Q: The target is a NIPSNAP domain-containing protein from Pseudomonadota, and the binder is an antibody Fv.

Target: MYVEERMYRLKPGTAADYLKCYENEGMKIQLKHLPHMVGYYFTEVGTLNMVVHMWAYESLDQRERCRAAMYADPAWNAYLEKSRGFLETQETRMMKCAPFFVERLKKMLAAVA

Starting design: VH: EVQLVESGGGLVQPKGSLKLSCAASGFKFENLGMNWVRQAPGKGLEWVARIYDEADGYVTYYADSVKDRFTISRDDSQSMLYLQMNNLKTEDTAMYYCVRLAFDYWGQGTSVTVSS VL: DIQMTQSPASLSASVGETVTITCRASGNIYDVLAWFQQKQGKSPQLLVYNADTLLDGVPSRFSGSGSGTQYSLKINSLQPEDFGSYYCQHNEYKPATFGGGTKLEIK

The two are predicted to dock like this:
């Protein structure tokens, strides 16, 4: 079980507009292609203008296939056309789920499905 | 309205060079990746090269048949996509299309003929 | 590298007929497959993506299906404007690969 953490630094003052754009125009498309949204957060205190979101995969191969399908979707590309302008930088981190958390994470993901 | 207009094609001798251009309008070009695709006369489609946008680090990829001879690049301030083609071969003779990342919009193409 | 084998290479049919074009991948492509139409002297146009999803504005007489390594494009009740060439495509983050094409001609 892998979890990808994606970290966006947004242009100052644009986090609320980004989140609204994602909710209204991007989220449904992304959930069609990516198997499990683990979390979606923005900074309240500390390093401001950050969005952090996490996705679970059974394998790195699954991640590559799911993301390839997403980029092949014209609706996703229409969303990117609007949303890219909010970003200053983006980073990603691939993590393994700690052994003791695997079953907890699976239960949490099944409960929202 | 999305428009992609290719230019720069023509007749060139083997081992020569050409630079193709694609003028984009009707969308935020700087926010999307782009492709070049070619089609030899009477033949099928062949993907040539891809460049991602700034958010994805402008990463480039090439078909094996053109690697080290062709260079894809972009100028986001002018909404232009380019293909620099060096050391041209007769098998590079084709119509060259400028194409958006998801292949949802194609230009009309520019013709390249490599012949002695 | 994934190779795409498209069949038949050419097909003759009459207006009103139903035809099926097939595309076989050399390995599992997990439904990351598109279909394109190219009319004589024109640029290709996207019809279907992700194996079975029609692009908005594409007539419902077109349908895509398949999984794994076998995929099909079906055109019900052919119209005069449907004649031309059809290509399947597998698209990855890095490369894109097209099938060899199918020329659909009026009988």
């Amino acid at each position: 079980m892998y979890v990808e953490e994606r970290m966006y630094r947004l242009k100052p003052g644009t986090a609320a507009d980004y989140l609204k754009c994602y909710e209204n125009e991007g989220m449904k498309i992304q959930l069609k292609h990516l198997p499990h949204m683990v979390g979606y957060y923005f900074t309240e205190v500390g390093t401001l203008n950050m969005v952090v979101h996490m996705w679970a995969y059974e394998s790195l191969d699954q991640r590559e296939r799911c993301r390839a399908a997403m980029y092949a979707d014209p609706a996703w590309n229409a969303y990117l056309e609007k949303s890219r302008g909010f970003l200053e930088t983006q980073e990603t981190r691939m993590m393994k789920c700690a052994p003791f958390f695997v079953e907890r994470l699976k239960k949490m993901l099944a409960a929202v499905a | 309205e999305v428009q992609l207009v290719e230019s720069g094609g023509g007749l060139v001798q083997p081992k020569g060079s050409l630079k193709l251009s694609c003028a984009a309008s009707g969308f935020k070009f700087e926010n999307l990746g782009m492709n070049w695709v070619r089609q030899a006369p009477g033949k099928g489609l062949e993907w040539v090269a891809r460049i991602y946008d700034e958010a994805d680090g402008y990463v480039t990829y090439y078909a094996d048949s053109v690697k080290d001879r062709f260079t894809i690049s972009r100028d986001d301030s002018q909404s232009m996509l380019y293909l620099q083609m060096n050391n041209l071969k007769t098998e590079d003779t084709a119509m060259y299309y400028c194409v958006r990342l998801a292949f949802d919009y194609w230009g009309q193409g520019t013709s390249v003929t490599v012949s002695s | 590298d994934i190779q795409m084998t498209q069949s038949p290479a050419s097909l003759s049919a009459s207006v009103g007929e139903t035809v099926t074009i097939t595309c076989r991948a050399s390995g599992n492509i997990y439904d990351v497959l598109a279909w394109f139409q190219q009319k004589q002297g024109k640029s290709p146009q996207l019809l279907v993506y992700n194996a079975d999803t029609l692009l908005d504005g594409v007539p419902s007489r077109f349908s895509g299906s398949g999984s794994g390594t076998q995929y099909s494009l079906k055109i019900n009740s052919l119209q005069p404007e449907d004649f031309g060439s059809y290509y399947c495509q597998h698209n990855e983050y890095k490369p894109a690969t097209f099938g060899g094409g199918t020329k659909l001609e009026i009988k």

How does the antibody sit?

A: All structures and outcomes here are computed, and none has been measured. Numbering is sequential along each chain; H: and L: mark heavy and light residues, and target residues have no prefix.

H:K28, H:N31 and H:L32 gather around helical E81. H:D53 and H:D56 form salt bridges with R84, and H:D56 also hydrogen-bonds to Y71 and Q90. Heavy CDR3 covers Y71, P74 and N77, while the light chain lies along the stretch from R65 to P74. Each mutant is compared with its parent, the best design so far.

Q: What does H:A55E+H:D104E do?

A: It ranks lower. H:E55 reaches L87 but loses alanine's backbone hydrogen bond to Q90, while H:E104 still touches P74. The lost bond may matter, though neither replacement is tested alone.

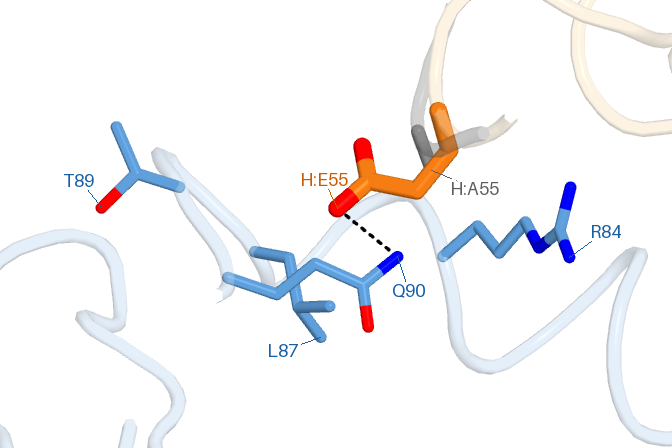
H:A55E beside R84, L87, T89 and Q90, with the old side chain gray, the new one orange and target residues blue. Here and below, any dashes link polar atoms that lie close in one sampled model; some don't hold up in repeat predictions, and the text doesn't count them.

Q: And H:A55L?

A: The calculation favors it, and it becomes the parent. Leucine keeps the R84 contact and the backbone bond to Q90, and adds packing against L87, T89 and Q90. Its larger nonpolar side chain probably covers surface that alanine leaves open.

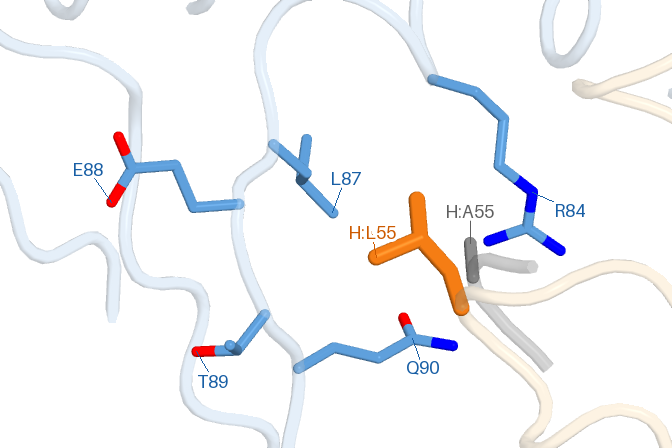
H:A55L with target R84, L87, E88, T89 and Q90.

Q: What about H:N31D+H:A102K?

A: This mutant is far less likely to bind, by the model, and has no reliable pose. In the parent, H:N31 bonds to the backbone of E81, and H:A102 fits against P74 and N77. Repulsion from E81 or crowding by lysine could be responsible.

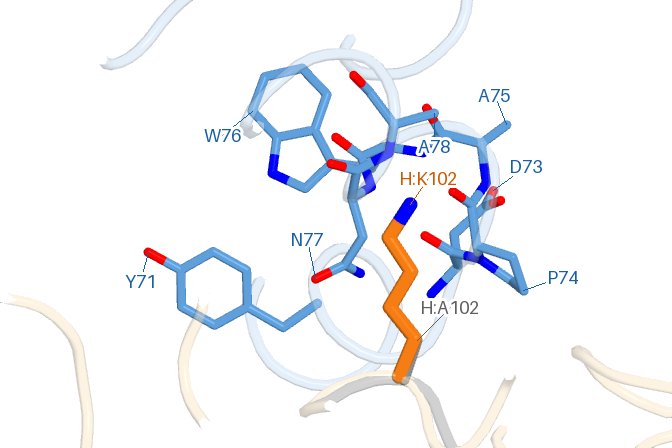
H:A102K laid onto the parent's pose, near target Y71, P74 and N77.

Q: How does H:N31Q fare?

A: It ranks far lower. Glutamine still touches E81 and R84, but the side-chain bond to E81 gives way to a backbone bond to R84. H:L32, H:D53 and H:A102 also lose packing, suggesting a disturbance beyond this position.

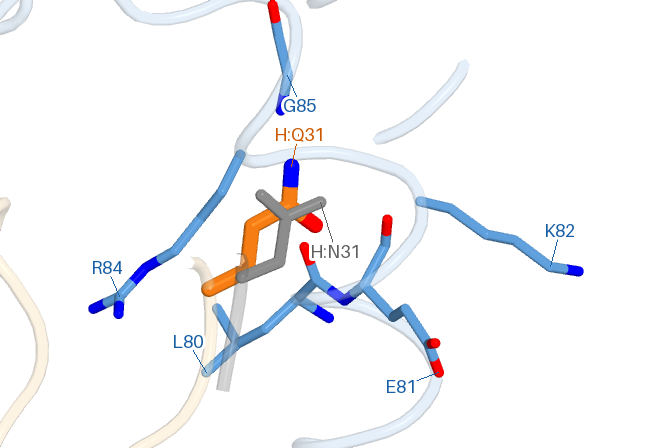
H:N31Q among target L80, E81, R84 and G85.

Q: And H:F27R+H:N31R?

A: The pair underperforms in silico. H:R27 forms a salt bridge with E81, which phenylalanine only grazes. H:R31 keeps the E81 bond and reaches G85, while H:D53 loses packing against R84. These mostly added contacts don't explain the decline.

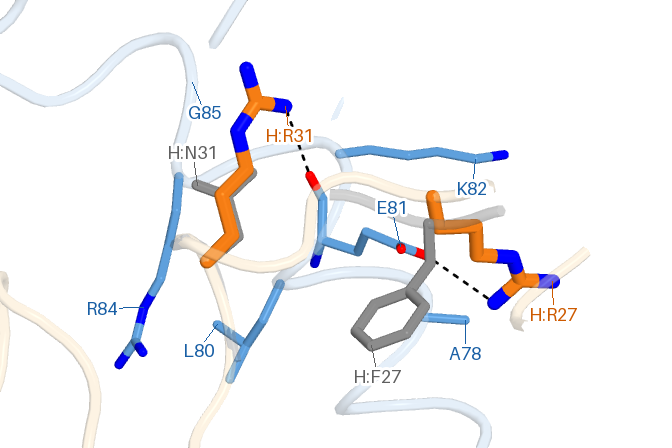
H:F27R+H:N31R near target E81, R84 and G85.

Q: What happens with H:L32K+L:N50R?

A: It is strongly disfavored by the calculation, which finds no convincing placement. The parent's H:L32 rests on N77 and E81, and L:N50 lies at the edge of contact with target K32, H33, A69 and D73. Either new positive charge might be hard to accommodate.

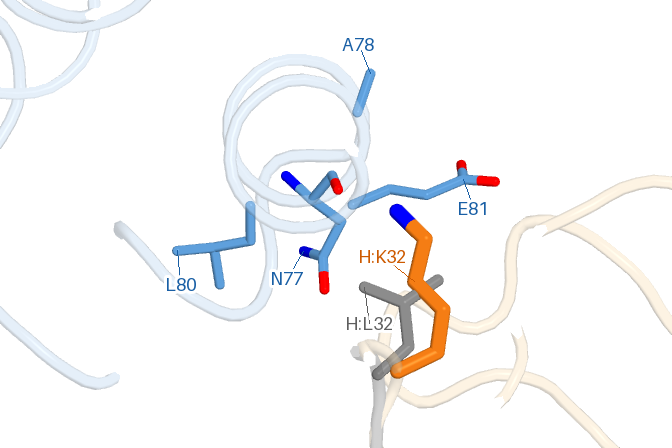
H:L32K laid onto the parent's pose, beside target N77, L80 and E81.

Q: What about L:V32I+L:N91F?

A: It ranks far higher and becomes the parent. L:I32 keeps A69 and adds R65. Where asparagine only brushes A68 and A72, L:F91 packs against both and against Y71. Small alanines plausibly leave room on this helix for bulky nonpolar partners.

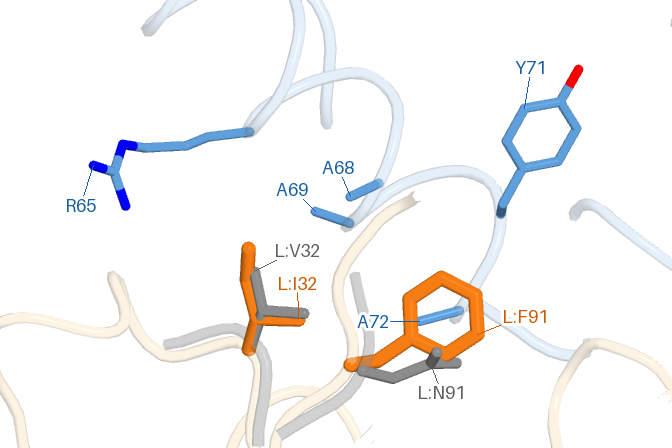
L:V32I+L:N91F with target R65, A68, A69, Y71 and A72.

Q: And L:F91P?

A: This replacement is predicted to be strongly deleterious. Proline loses A68 and Y71 and hardly reaches A72, and L:Y93 loses Y71 too. That supports a role for the aromatic ring, although proline may also distort the loop.

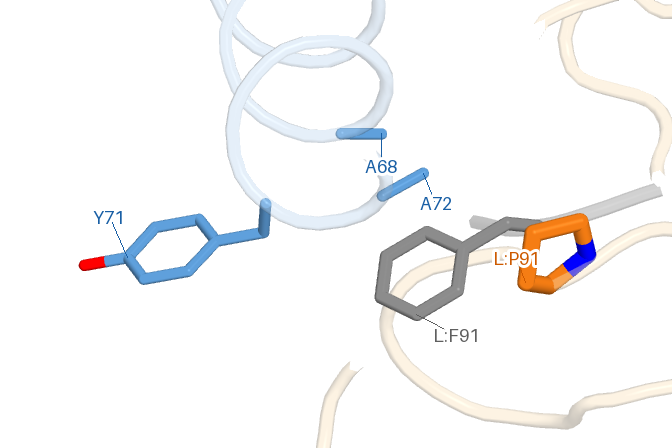
L:F91P facing target A68, Y71 and A72.

Q: What does L:T53N do?

A: It is predicted to be about neutral, so the parent stays. Asparagine hydrogen-bonds to target K32, which threonine scarcely touches, and L:N50 gains a bond to the backbone of A69. Such bonds may merely replace bonds to water.

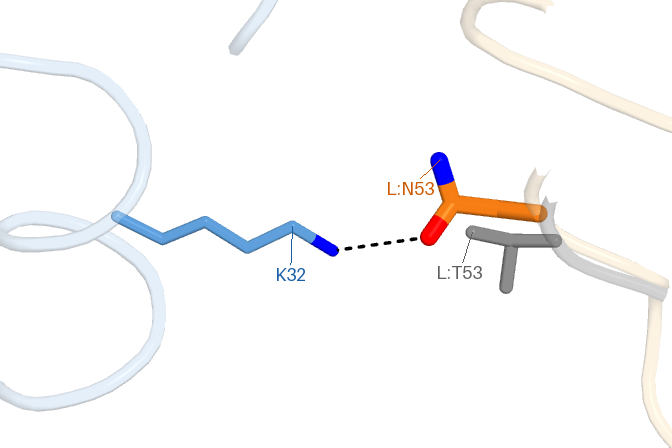
L:T53N beside target K32.

Q: How about H:N31L+H:D104V?

A: The mutant is disfavored. H:L31 stays against E81 and R84 and bonds to R84 through its backbone, but lacks asparagine's bond to E81. H:V104 keeps the P74 contact. Either replacement could carry the cost.

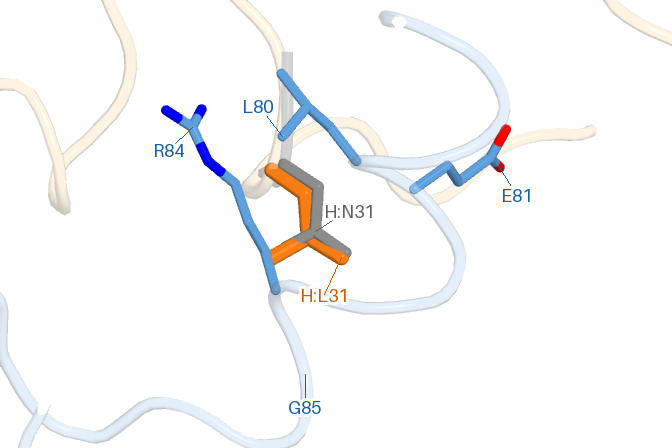
H:N31L near target L80, E81, R84 and G85.

Q: And H:D56R+L:L55S?

A: Binding is much less likely, by the model, and no dependable pose emerges. Arginine puts a positive charge where aspartate pairs with R84, and serine removes a leucine that rests on P74. Both are plausible causes.

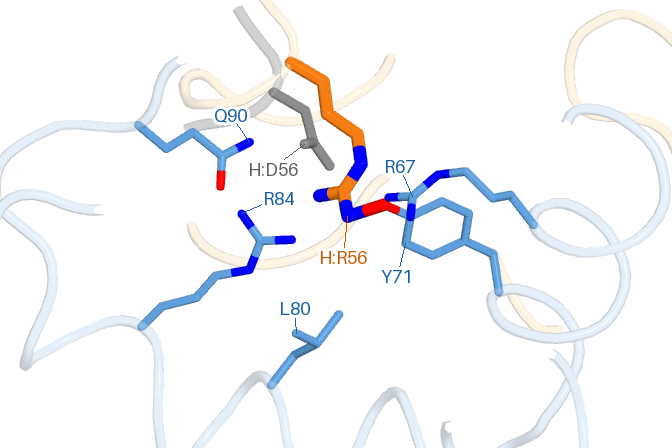
H:D56R with target R67, Y71, R84 and Q90.

Q: What comes of H:L55P+L:E92D?

A: It ranks lower. H:P55 retains R84 and Q90 but gives up L87 and T89. L:E92 barely meets A68, whereas L:D92 sits near the like charge of E64. A salt bridge from H:R100 to E81 also disappears, so several changes may contribute.

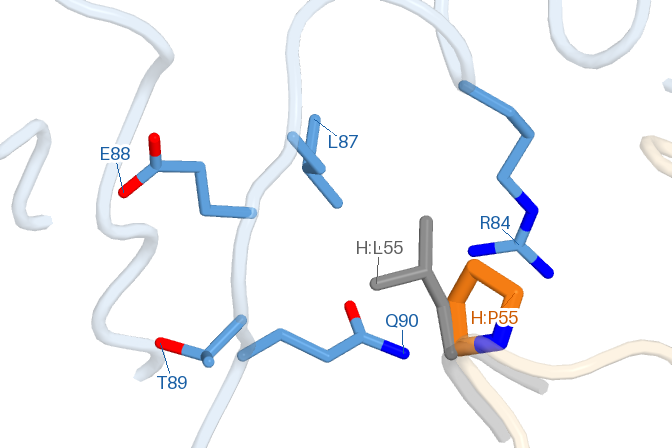
H:L55P beside target R84, L87, T89 and Q90.

Q: What about H:N31F+H:D53W?

A: It outperforms the parent in silico and takes its place. H:F31 lacks the bond to E81 but spreads over E81, R84 and G85, with a backbone bond to R84. H:W53 lies against R84 and L87, and H:L55 shifts from R84 to E88. Both salt bridges to R84 go, as does the bond from H:D56 to Y71, so aromatic packing apparently more than compensates.

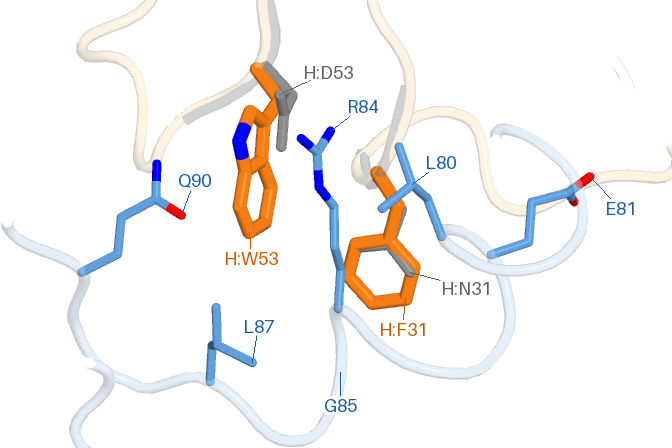
H:N31F+H:D53W with target E81, R84, G85 and L87.

Q: And H:K28T+H:F31N?

A: The calculation strongly disfavors it. H:T28 keeps lysine's contacts with E81. H:N31 regains its E81 bond but leaves G85, while H:W53 loses L87 and H:L55 loses E88 and its Q90 bond. The phenylalanine may help seat these neighbors, though its effect is not isolated.

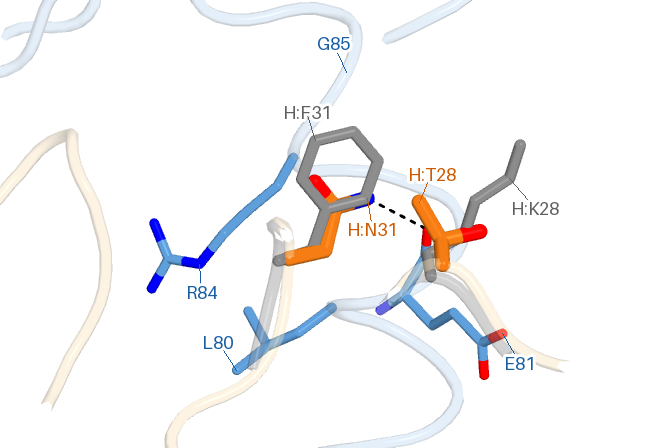
H:K28T+H:F31N near target L80, E81, R84 and G85.

Q: How does H:F31L+H:L101T do?

A: It underperforms by a wide margin. H:L31 touches the same residues as phenylalanine, but H:T101 only skims Y71, where leucine packs. H:L32 loses E81 and H:A102 loses A72. Thinner packing may outweigh the restored salt bridge between H:D56 and R84.

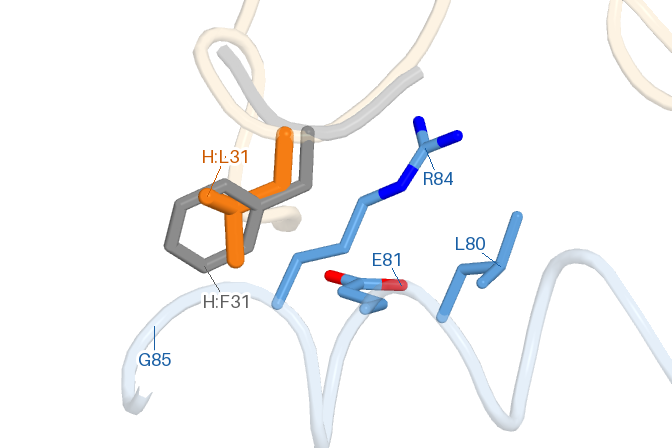
H:F31L beside target L80, E81, R84 and G85.

Q: And H:A102P?

A: It ranks far lower. Proline keeps A72 and P74 and adds N77, but H:L101 loses Y71, H:D104 loses P74 and L:F91 loses A68. Despite some new light-chain contacts, its rigid ring probably reshapes heavy CDR3 unfavorably.

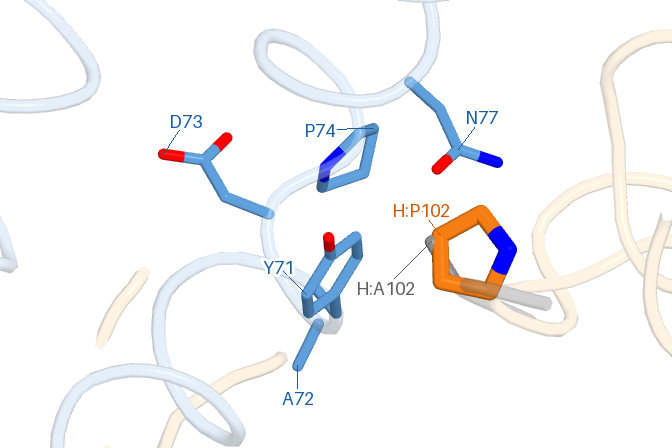
H:A102P among target Y71, A72, P74 and N77.

Q: Which design ranks highest overall?

A: The one carrying H:N31F+H:D53W+H:A55L+L:V32I+L:N91F. It ranks far above the start, and its interface is predicted with confidence.

Final design: VH: EVQLVESGGGLVQPKGSLKLSCAASGFKFEFLGMNWVRQAPGKGLEWVARIYWELDGYVTYYADSVKDRFTISRDDSQSMLYLQMNNLKTEDTAMYYCVRLAFDYWGQGTSVTVSS VL: DIQMTQSPASLSASVGETVTITCRASGNIYDILAWFQQKQGKSPQLLVYNADTLLDGVPSRFSGSGSGTQYSLKINSLQPEDFGSYYCQHFEYKPATFGGGTKLEIK

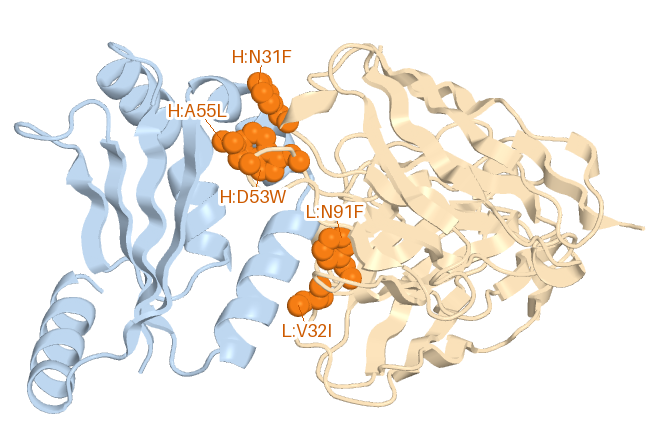
The final complex, with the target pale blue, the binder pale orange and side chains that differ from the start as orange spheres.

Q: What does this target want from a binder?

A: The predictions favor broad nonpolar coverage of two patches. On the helix from R65 to A72, they favor aliphatic L:I32 and aromatic L:F91, with H:L101 and L:Y93 against Y71 and a small H:A102 beside P74. From E81 to Q90, they favor aromatic H:F31 and H:W53 together, plus leucine at H:55. Polar links remain from H:K28 and H:R100 to E81, and from H:D56 and the H:L55 backbone to Q90.

They disfavor proline at L:91 or H:102 and glutamine at H:31. Every pair that introduces lysine or arginine also ranks lower, and extra hydrogen bonds or salt bridges are no assurance of a gain, especially where packing is lost.